Scientist: The target is a LysR family transcriptional regulator from Streptomyces, and the binder is a nanobody.
Target sequence: MRDGRADVSVVRLPVDQEGLEVRPLFQEPRVVMVPAEHRLAGRSSVTVTDLAGEHLLQDPDAVPEWRDVAVELRGRRRPDVPVVHQVEEKRELVAAKAGVCVLPLSTATVYTRPDVVALPVEGIGPNEVALAWTASRRSPSSTASRRPRQRL
Starting nanobody sequence: QVQLQESGGGLVQAGGSLRLSCAASEHSPSINVVGWFRQAPGKEREFVAAIVLNINLAYYADSVKGRFTISRDNAKRTQYLQMSSLKPEDTAVYYCAAGSLYSIFSPFLGPEYWGQGTQVTVSS

Computed backbone of the complex, before any changes:
Amino acid sequence: MRDGRADVSVVRLPVDQEGLEVRPLFQEPRVVMVPAEHRLAGRSSVTVTDLAGEHLLQDPDAVPEWRDVAVELRGRRRPDVPVVHQVEEKRELVAAKAGVCVLPLSTATVYTRPDVVALPVEGIGPNEVALAWTASRRSPSSTASRRPRQRL
Amino acid sequence: QVQLQESGGGLVQAGGSLRLSCAASEHSPSINVVGWFRQAPGKEREFVAAIVLNINLAYYADSVKGRFTISRDNAKRTQYLQMSSLKPEDTAVYYCAAGSLYSIFSPFLGPEYWGQGTQVTVSS
Repeated sequence: MRDGRADVSVVRLPVDQEGLEVRPLFQEPRVVMVPAEHRLAGRSSVTVTDLAGEHLLQDPDAVPEWRDVAVELRGRRRPDVPVVHQVEEKRELVAAKAGVCVLPLSTATVYTRPDVVALPVEGIGPNEVALAWTASRRSPSSTASRRPRQRL
Repeated sequence: QVQLQESGGGLVQAGGSLRLSCAASEHSPSINVVGWFRQAPGKEREFVAAIVLNINLAYYADSVKGRFTISRDNAKRTQYLQMSSLKPEDTAVYYCAAGSLYSIFSPFLGPEYWGQGTQVTVSS
């Protein structure tokens, strides 16, 4: 039996949706990790504005909502410093009061230590994962479901 | 296998308080988050509050922030919802829920476990 090719990719949103069909699979909140003695640590939640004066221990483009309000980035060239990629290193740097980091809730539940706490953050989008595919050559007048085309 | 049983619902005047309880019949390693949903007549079931068990982190719907507090006693496998400053808009059936991180917080999935619900009625 021959059919049209159906290629499906798993992607992290947002994506450029031009020419793509996108179906959400799941999402989870993101949290900020702060030192347990941080001025914010006693709150039930924080806003992205509360974090504007903090140093983010990751690529600012990974958290564009913070990047857009960050005091350290206002009218200045970005520091030429290495981006911290490993979660354990981020956790140790947070404990050492070198800054804060934003992680998916699922990651924060795995990497716990008593000198670092997680806080809900208002104003930062979730970690959202979806299926994506290109539109098939099937007739658009059909009411049948379409399946996304996996790239490459 | 896991069964959730709510208690503590009832009739209360506006501005009053209620405390809901929900006990689980047994432990399950698939349960990472426990929480509460509610459904008013003619409306869709909506999220109220949840707590992430191993880090004790609570989330609230905007409509209840500052008025409701979720808590958990892990030894008793029981979560509580302390409801204060109650409004007539809080009138609903309240459902206890439990599941994974990916189920409770995702609008595309649902919690794995539900209680049968307890009625909360807030009169003016």
Every structure and binding effect we discuss is a computed prediction, not a laboratory measurement. Numbering runs sequentially along each chain. The first trial makes two edits to the nanobody: N to S at position 54, in CDR2, and F to H at position 108, in CDR3. How does it do?

Colleague: It outperforms the start in silico, so both edits carry forward into the working design. N54 made a side-chain hydrogen bond to the backbone of target T109 and packed against that residue; S54 only grazes it. F108 lay on target P24, L25 and F26. H108 keeps P24 and L25 and adds a side-chain hydrogen bond to the backbone of L25. Nearby, the binder's S106 gains one to the backbone of target Q27. Histidine's polar ring probably suits that exposed backbone, but the two edits aren't separated.

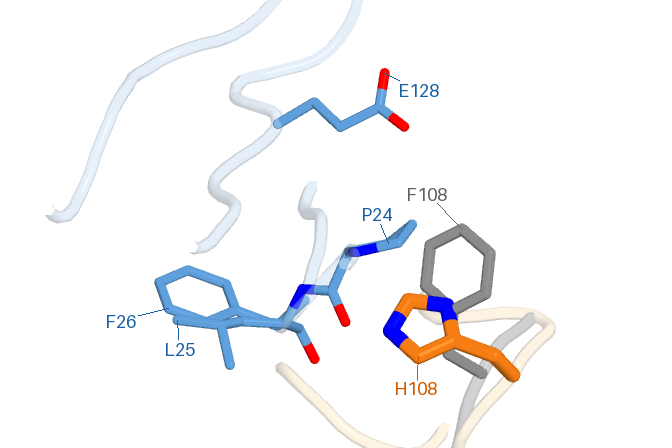
F to H at position 108, with the old side chain in gray, the new one in orange and target residues P24, L25, F26 and E128 in blue. In every panel, a dashed line is a polar contact in that particular model; the text goes by what most predictions agree on, which may be fewer bonds.

Scientist: The next trial has four edits: L to R at position 57 in CDR2, then L to S at position 101, Y to M at 102 and S to N at 106, all in CDR3. What happens to the working design?

Colleague: It is predicted to bind far worse, and the working design stays as it was. L57 had packed on target P120, L101 on L105 and S106, and Y102 on F26, E28 and S106, with a hydrogen bond to S106. The binder's S106 touched F26 and bonded to the backbone of Q27. The model doesn't settle on a placement for the variant, so its new contacts can't be read. Placing charged R against a proline may hurt, but four edits share this result.

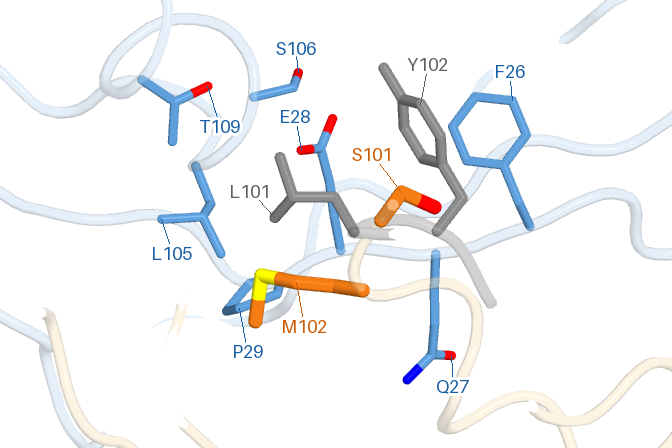
Y to M at position 102 and L to S at position 101, laid onto the earlier design's pose, near target residues F26, E28, L105, S106 and T109.

Scientist: Now I to N at position 55 and A to L at position 58 in CDR2, with P to L at 107 and L to Q at 109 in CDR3. Better or worse?

Colleague: A large predicted loss; none of the four is kept. In the working design, I55 packs on target T109 and P107 on Q27, while A58 and L109 make only light contact, with S44 and P120 and with L25 and F26 respectively. The variant's pose is too uncertain to show what replaces them. Polar N in place of greasy I55 is a plausible weakness, though no single edit can be blamed.

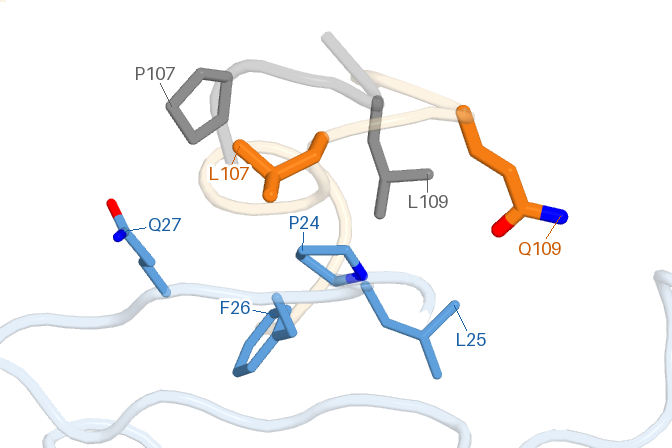
P to L at position 107 and L to Q at position 109, near target residues P24, L25, F26 and Q27.

Scientist: One edit this time: L to Y at position 101 in CDR3. Does the larger aromatic side chain pay off?

Colleague: By the model, it is less likely to bind, and L101 stays. Yet the contacts look richer: L101 packs on target L105 and S106, while Y101 holds both, reaches T109 and forms a hydrogen bond with it. The listed contacts don't explain the loss.

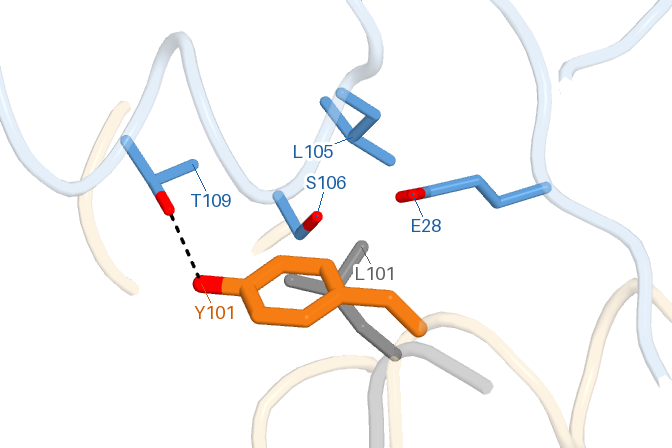
L to Y at position 101, near target residues E28, L105, S106 and T109.

Scientist: Next, V to Y at position 52 in CDR2 together with S to Q at position 106 in CDR3?

Colleague: Predicted affinity decreases sharply, so both are dropped. V52 packs on target L105; the binder's S106 touches F26 and bonds to the backbone of Q27. With the edits in place, no reliable arrangement emerges. Both new side chains are considerably larger than the old ones, so crowding is a reasonable guess, without saying which matters more.

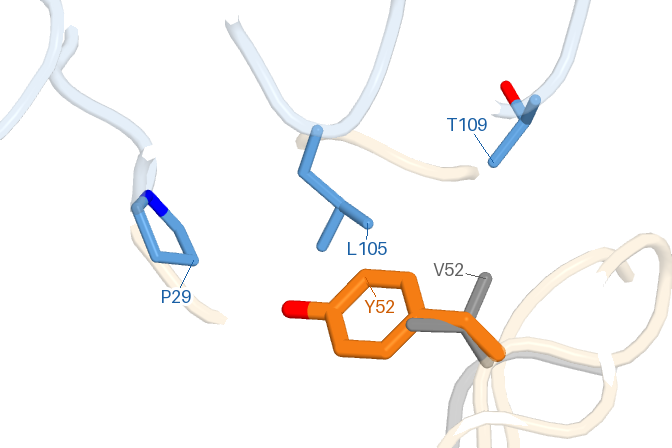
V to Y at position 52, near target residues P29, L105 and T109.

Scientist: What about L to K at position 57 in CDR2, on its own?

Colleague: It underperforms in silico by a wide margin, and the working design keeps L57. That leucine packs on target P120. The model is unsure where the K57 variant sits, so no new contact can be claimed. Here the edit stands alone, and the likely reason is that a charged side chain is a poor replacement for a greasy one beside a proline.

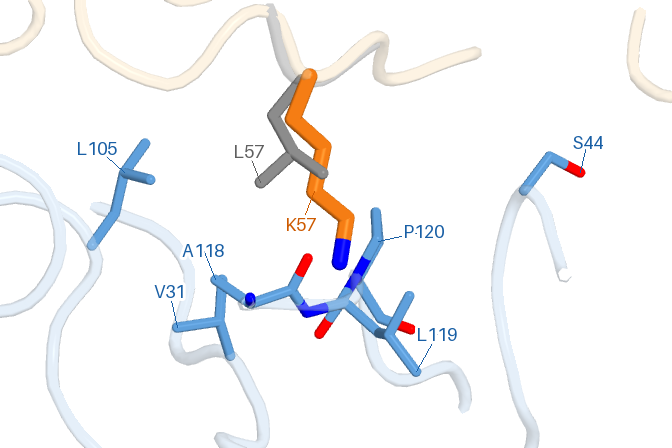
L to K at position 57, laid onto the earlier design's pose, near target residues V31, L105, A118 and P120.

Scientist: Another single edit: L to G at position 109 in CDR3, where the leucine only brushes target L25 and F26. Does it matter?

Colleague: A great deal, by the model: the predicted loss is large and L109 remains. G109 has no lasting contact with the target, and the binder's S106 also loses its hydrogen bond to the backbone of Q27. Glycine has no side chain to offer L25 and F26, and its flexibility may unsettle the loop.

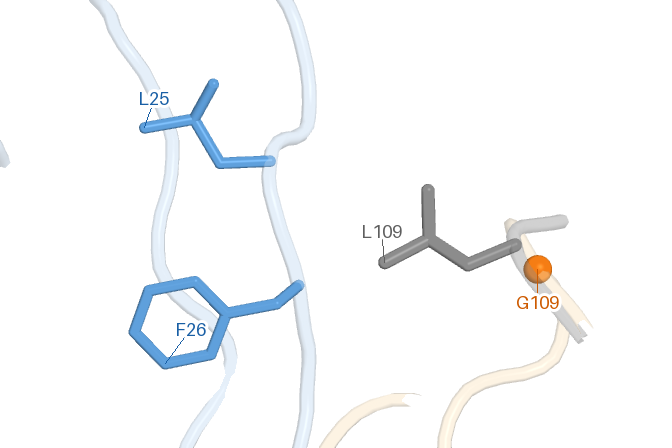
L to G at position 109, near target residues L25 and F26.

Scientist: Then four CDR3 edits together: L to V at position 101, F to Y at 105, S to W at 106 and P to I at 107?

Colleague: This variant is much less likely to bind, by the model, and nothing carries forward. L101 packs on target L105 and S106; F105 lies on P29 and L105, with its backbone hydrogen-bonded to Q27. The binder's S106 contacts F26 and the backbone of Q27, and P107 packs on Q27. The replacements have no dependable placement. Bulky W in place of small S may crowd the site, but the edits can't be told apart.

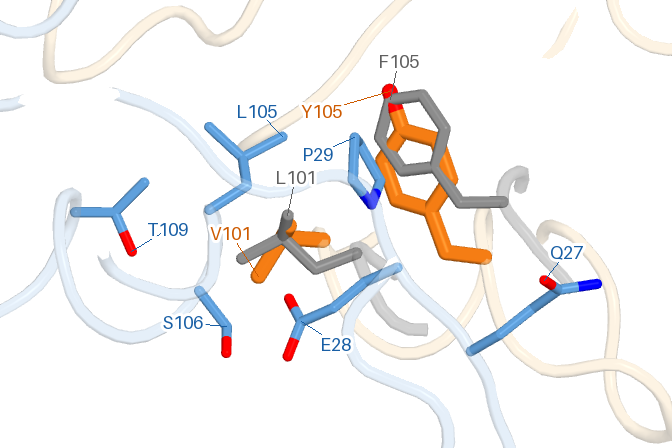
F to Y at position 105 and L to V at position 101, near target residues Q27, P29, L105, S106 and T109.

Scientist: How about L to E at position 57 in CDR2 with L to V at position 101 in CDR3?

Colleague: It is predicted to bind far worse; both leucines stay. L57 covers target P120 and L101 covers L105 and S106, but the variant's own contacts are unresolved. E57 again puts charge where a greasy side chain sat, which probably counts against it. The share due to V101 is unknown.

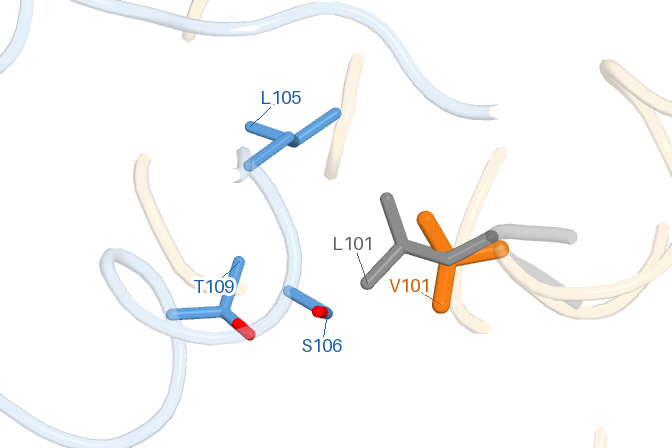
L to V at position 101, laid onto the earlier design's pose, near target residues L105, S106 and T109.

Scientist: The next trial pairs A to P at position 58 in CDR2 with H to F at position 108 in CDR3, restoring the starting residue there. What do the predictions say?

Colleague: A large predicted loss, so A58 and H108 are retained. P58 still grazes target P120 but no longer S44. F108 packs on P24, F26 and Q27, giving up L25 and the side-chain hydrogen bond to its backbone. The binder's S106 loses its bond to the backbone of Q27 too. Phenylalanine can't make the bond histidine made, which may contribute, but P58 could matter as well.

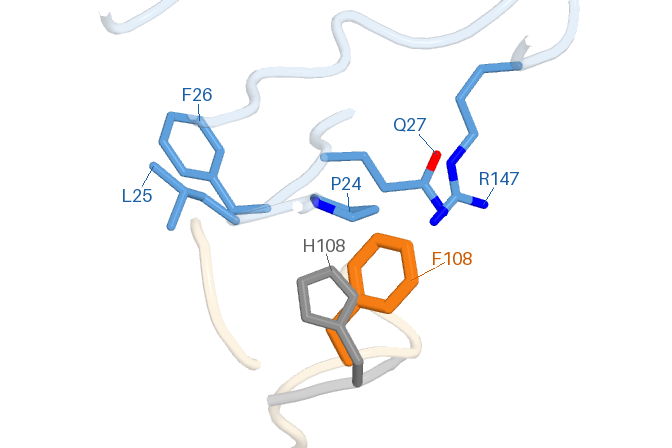
H to F at position 108, near target residues P24, L25, F26, Q27 and R147.

Scientist: And L to S at position 101 with L to G at position 109, both in CDR3?

Colleague: Predicted affinity falls steeply, and the working design is unchanged. L101 gives up its place on target L105 and S106, and L109 its light touch on L25 and F26, with no trustworthy pose to show what follows. G109 alone already brought a large predicted loss, so S101's effect remains unclear. Small, polar serine does offer less greasy surface to L105.

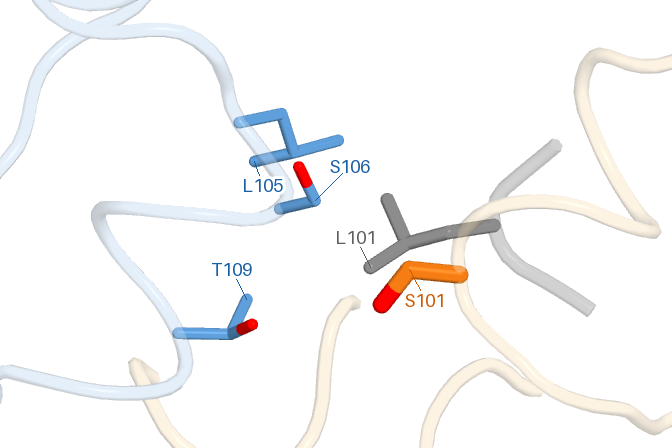
L to S at position 101, near target residues L105, S106 and T109.

Scientist: H to F at position 108 returns, now with L to N at position 109. Does this CDR3 pair do any better?

Colleague: No, it underperforms the working design in silico, though less severely than many variants so far. Neither edit is kept. F108 packs on target P24 and F26 but loses L25 and the hydrogen bond to its backbone. N109 brushes L25 and F26 much as L109 did, and the binder's S106 gains packing on Q27. Losing histidine's polar contact is a likely factor, not an isolated one.

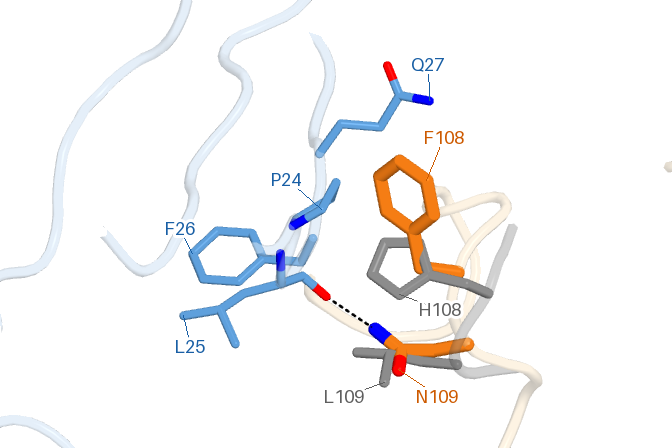
H to F at position 108 and L to N at position 109, near target residues P24, L25, F26 and Q27.

Scientist: Four edits again: L to I at position 57 and Y to F at 59 in CDR2, L to Y at 101 and S to T at 106 in CDR3. Where does this land?

Colleague: A predicted gain, and all four join the working design. I57 still packs on target P120. F59 keeps P29 and P120 and adds L105. Y101 covers L105, S106 and T109, with a hydrogen bond to T109, while T106 preserves both the contact with F26 and the bond to the backbone of Q27. The swaps at 57, 59 and 106 are conservative in size, which may help them fit. Y101 was predicted to be worse alone, so its value seems to depend on its neighbors; the contacts don't show how.

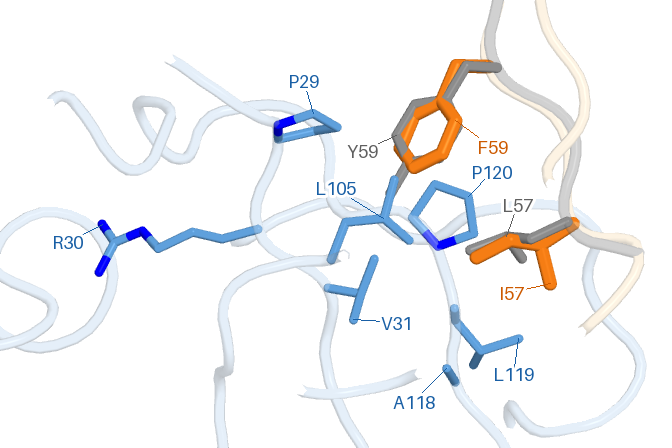
Y to F at position 59 and L to I at position 57, near target residues P29, V31, L105, A118 and P120.

Scientist: From that design, G to R at position 110 in CDR3?

Colleague: R110 outperforms G110 in silico and is carried forward. Neither residue has a stable contact with the target. Instead, the binder's Y102 and P107 both gain packing on Q27. The effect may be indirect, through the loop, but the contacts don't establish that.

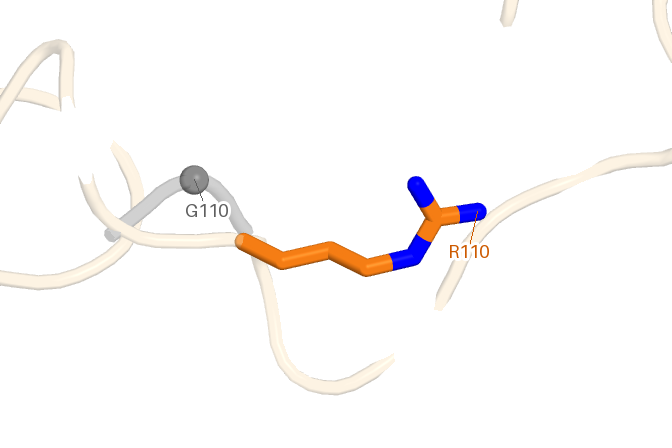
G to R at position 110, with no target residue close enough to be drawn.

Scientist: Now I to V at position 55 in CDR2 plus Y to D at position 101 in CDR3?

Colleague: The pair is predicted to bind far worse and is rejected. D101 loses every steady contact Y101 had with target L105, S106 and T109, including the hydrogen bond. V55 holds T109 and adds A118, and I57 picks up V31 and L119. Against that, V52 loses L105, and F59 loses V31 and P120. Short, charged D can't replace Y's broad aromatic surface, a probable part of the loss.

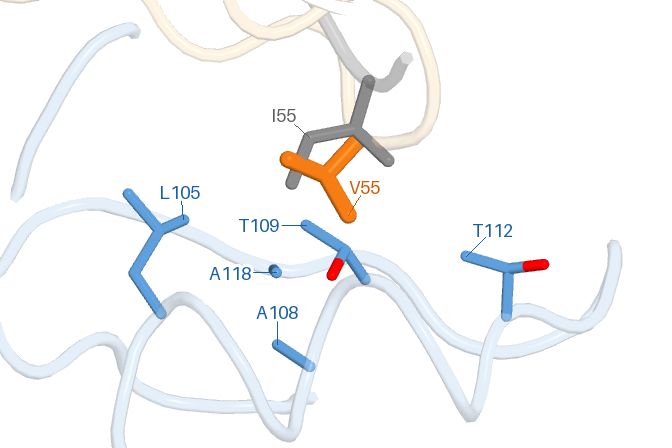
I to V at position 55, near target residues L105, A108, T109, T112 and A118.

Scientist: And I to V at position 55 alone, with Y101 left in place?

Colleague: Still a large predicted loss, so I55 stays. V55 keeps its packing on target T109, and Y101 even gains hydrogen bonds to E28 and the backbone of S106, while F105 gains packing on E28. But V52 again loses L105, and F59 loses V31 and P120. Valine is slightly smaller, so it may support the surrounding packing less well. This also leaves D101's share of the previous loss uncertain.

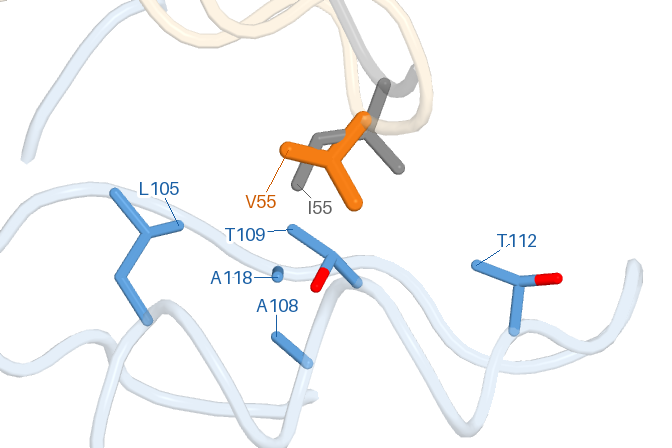
I to V at position 55 as a single edit, near target residues L105, A108, T109, T112 and A118.

Scientist: Next, V to F at position 52 in CDR2, with Y to F at 101, F to I at 105 and T to N at 106 in CDR3?

Colleague: By the model, this is far less likely to bind, and no edit is adopted. V52 packs on target L105; Y101 packs on L105, S106 and T109 and bonds to T109. F105 lies on P29 and L105, its backbone bonded to Q27, while T106 meets F26 and the backbone of Q27. The variant's placement is too uncertain to compare. F101 lacks the hydroxyl of Y101, so it can't keep that side-chain bond, but the four effects are inseparable.

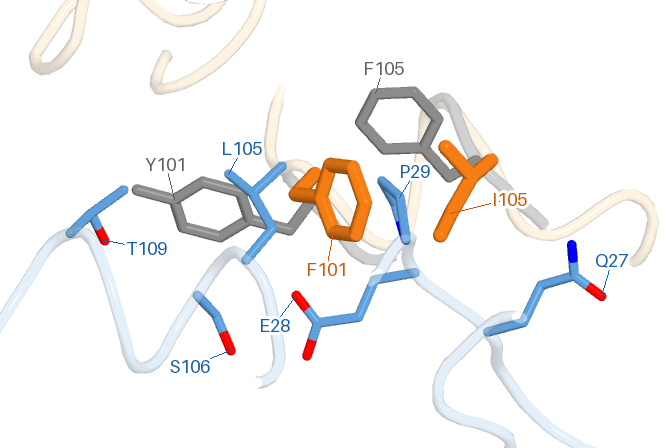
Y to F at position 101 and F to I at position 105, laid onto the earlier design's pose, near target residues Q27, P29, L105, S106 and T109.

Scientist: Which design stands as the overall best?

Colleague: The one with R110. It carries S54, I57, F59, Y101, T106, H108 and R110, and its predicted gain over the start is large.
Best design sequence: QVQLQESGGGLVQAGGSLRLSCAASEHSPSINVVGWFRQAPGKEREFVAAIVLSINIAFYADSVKGRFTISRDNAKRTQYLQMSSLKPEDTAVYYCAAGSYYSIFTPHLRPEYWGQGTQVTVSS

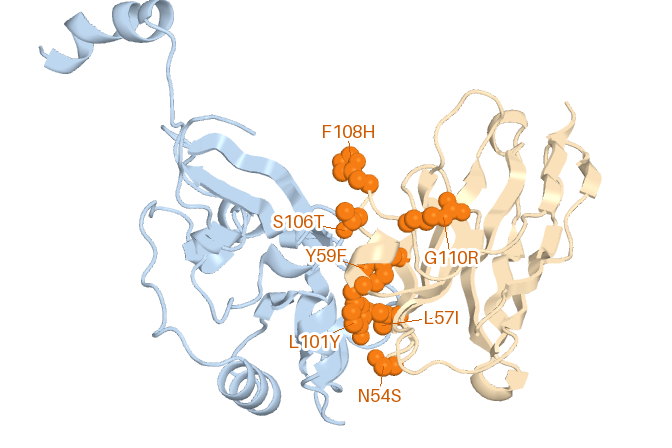
The whole final complex, with the target in pale blue, the binder in pale orange and the side chains that differ from the start as orange spheres.

Scientist: So what does this target want from a binder?

Colleague: The predictions favor a greasy CDR2 face against target T109, L105 and P120. I55 has the clearest support, since even V alone is predicted to be much worse. Position 57 favors L or I: K fails alone in the model, and R and E fail in combinations. F59 fits within a successful group, and V52 seems best left small, though Y and F were tried there only alongside other edits.

In CDR3, Y101 spans L105, S106 and T109, but its benefit appears only in company. F105 and Y102 supply aromatic packing on P29 and L105, and on F26, Q27 and E28; their replacements were never tested alone. Position 106 favors a small hydroxyl side chain, S or T, that reaches the backbone of Q27. H108 is favored over F for its polar contact with L25, though never in isolation. L109 deserves keeping despite its light touch, because G alone is predicted to be costly. R110 helps for reasons the contacts leave open.

K65, in the framework, was never varied; its salt bridge with target E122 is a sensible feature to preserve. The main things to avoid are charge at position 57, trimming I55, and judging an edit by its contact list alone.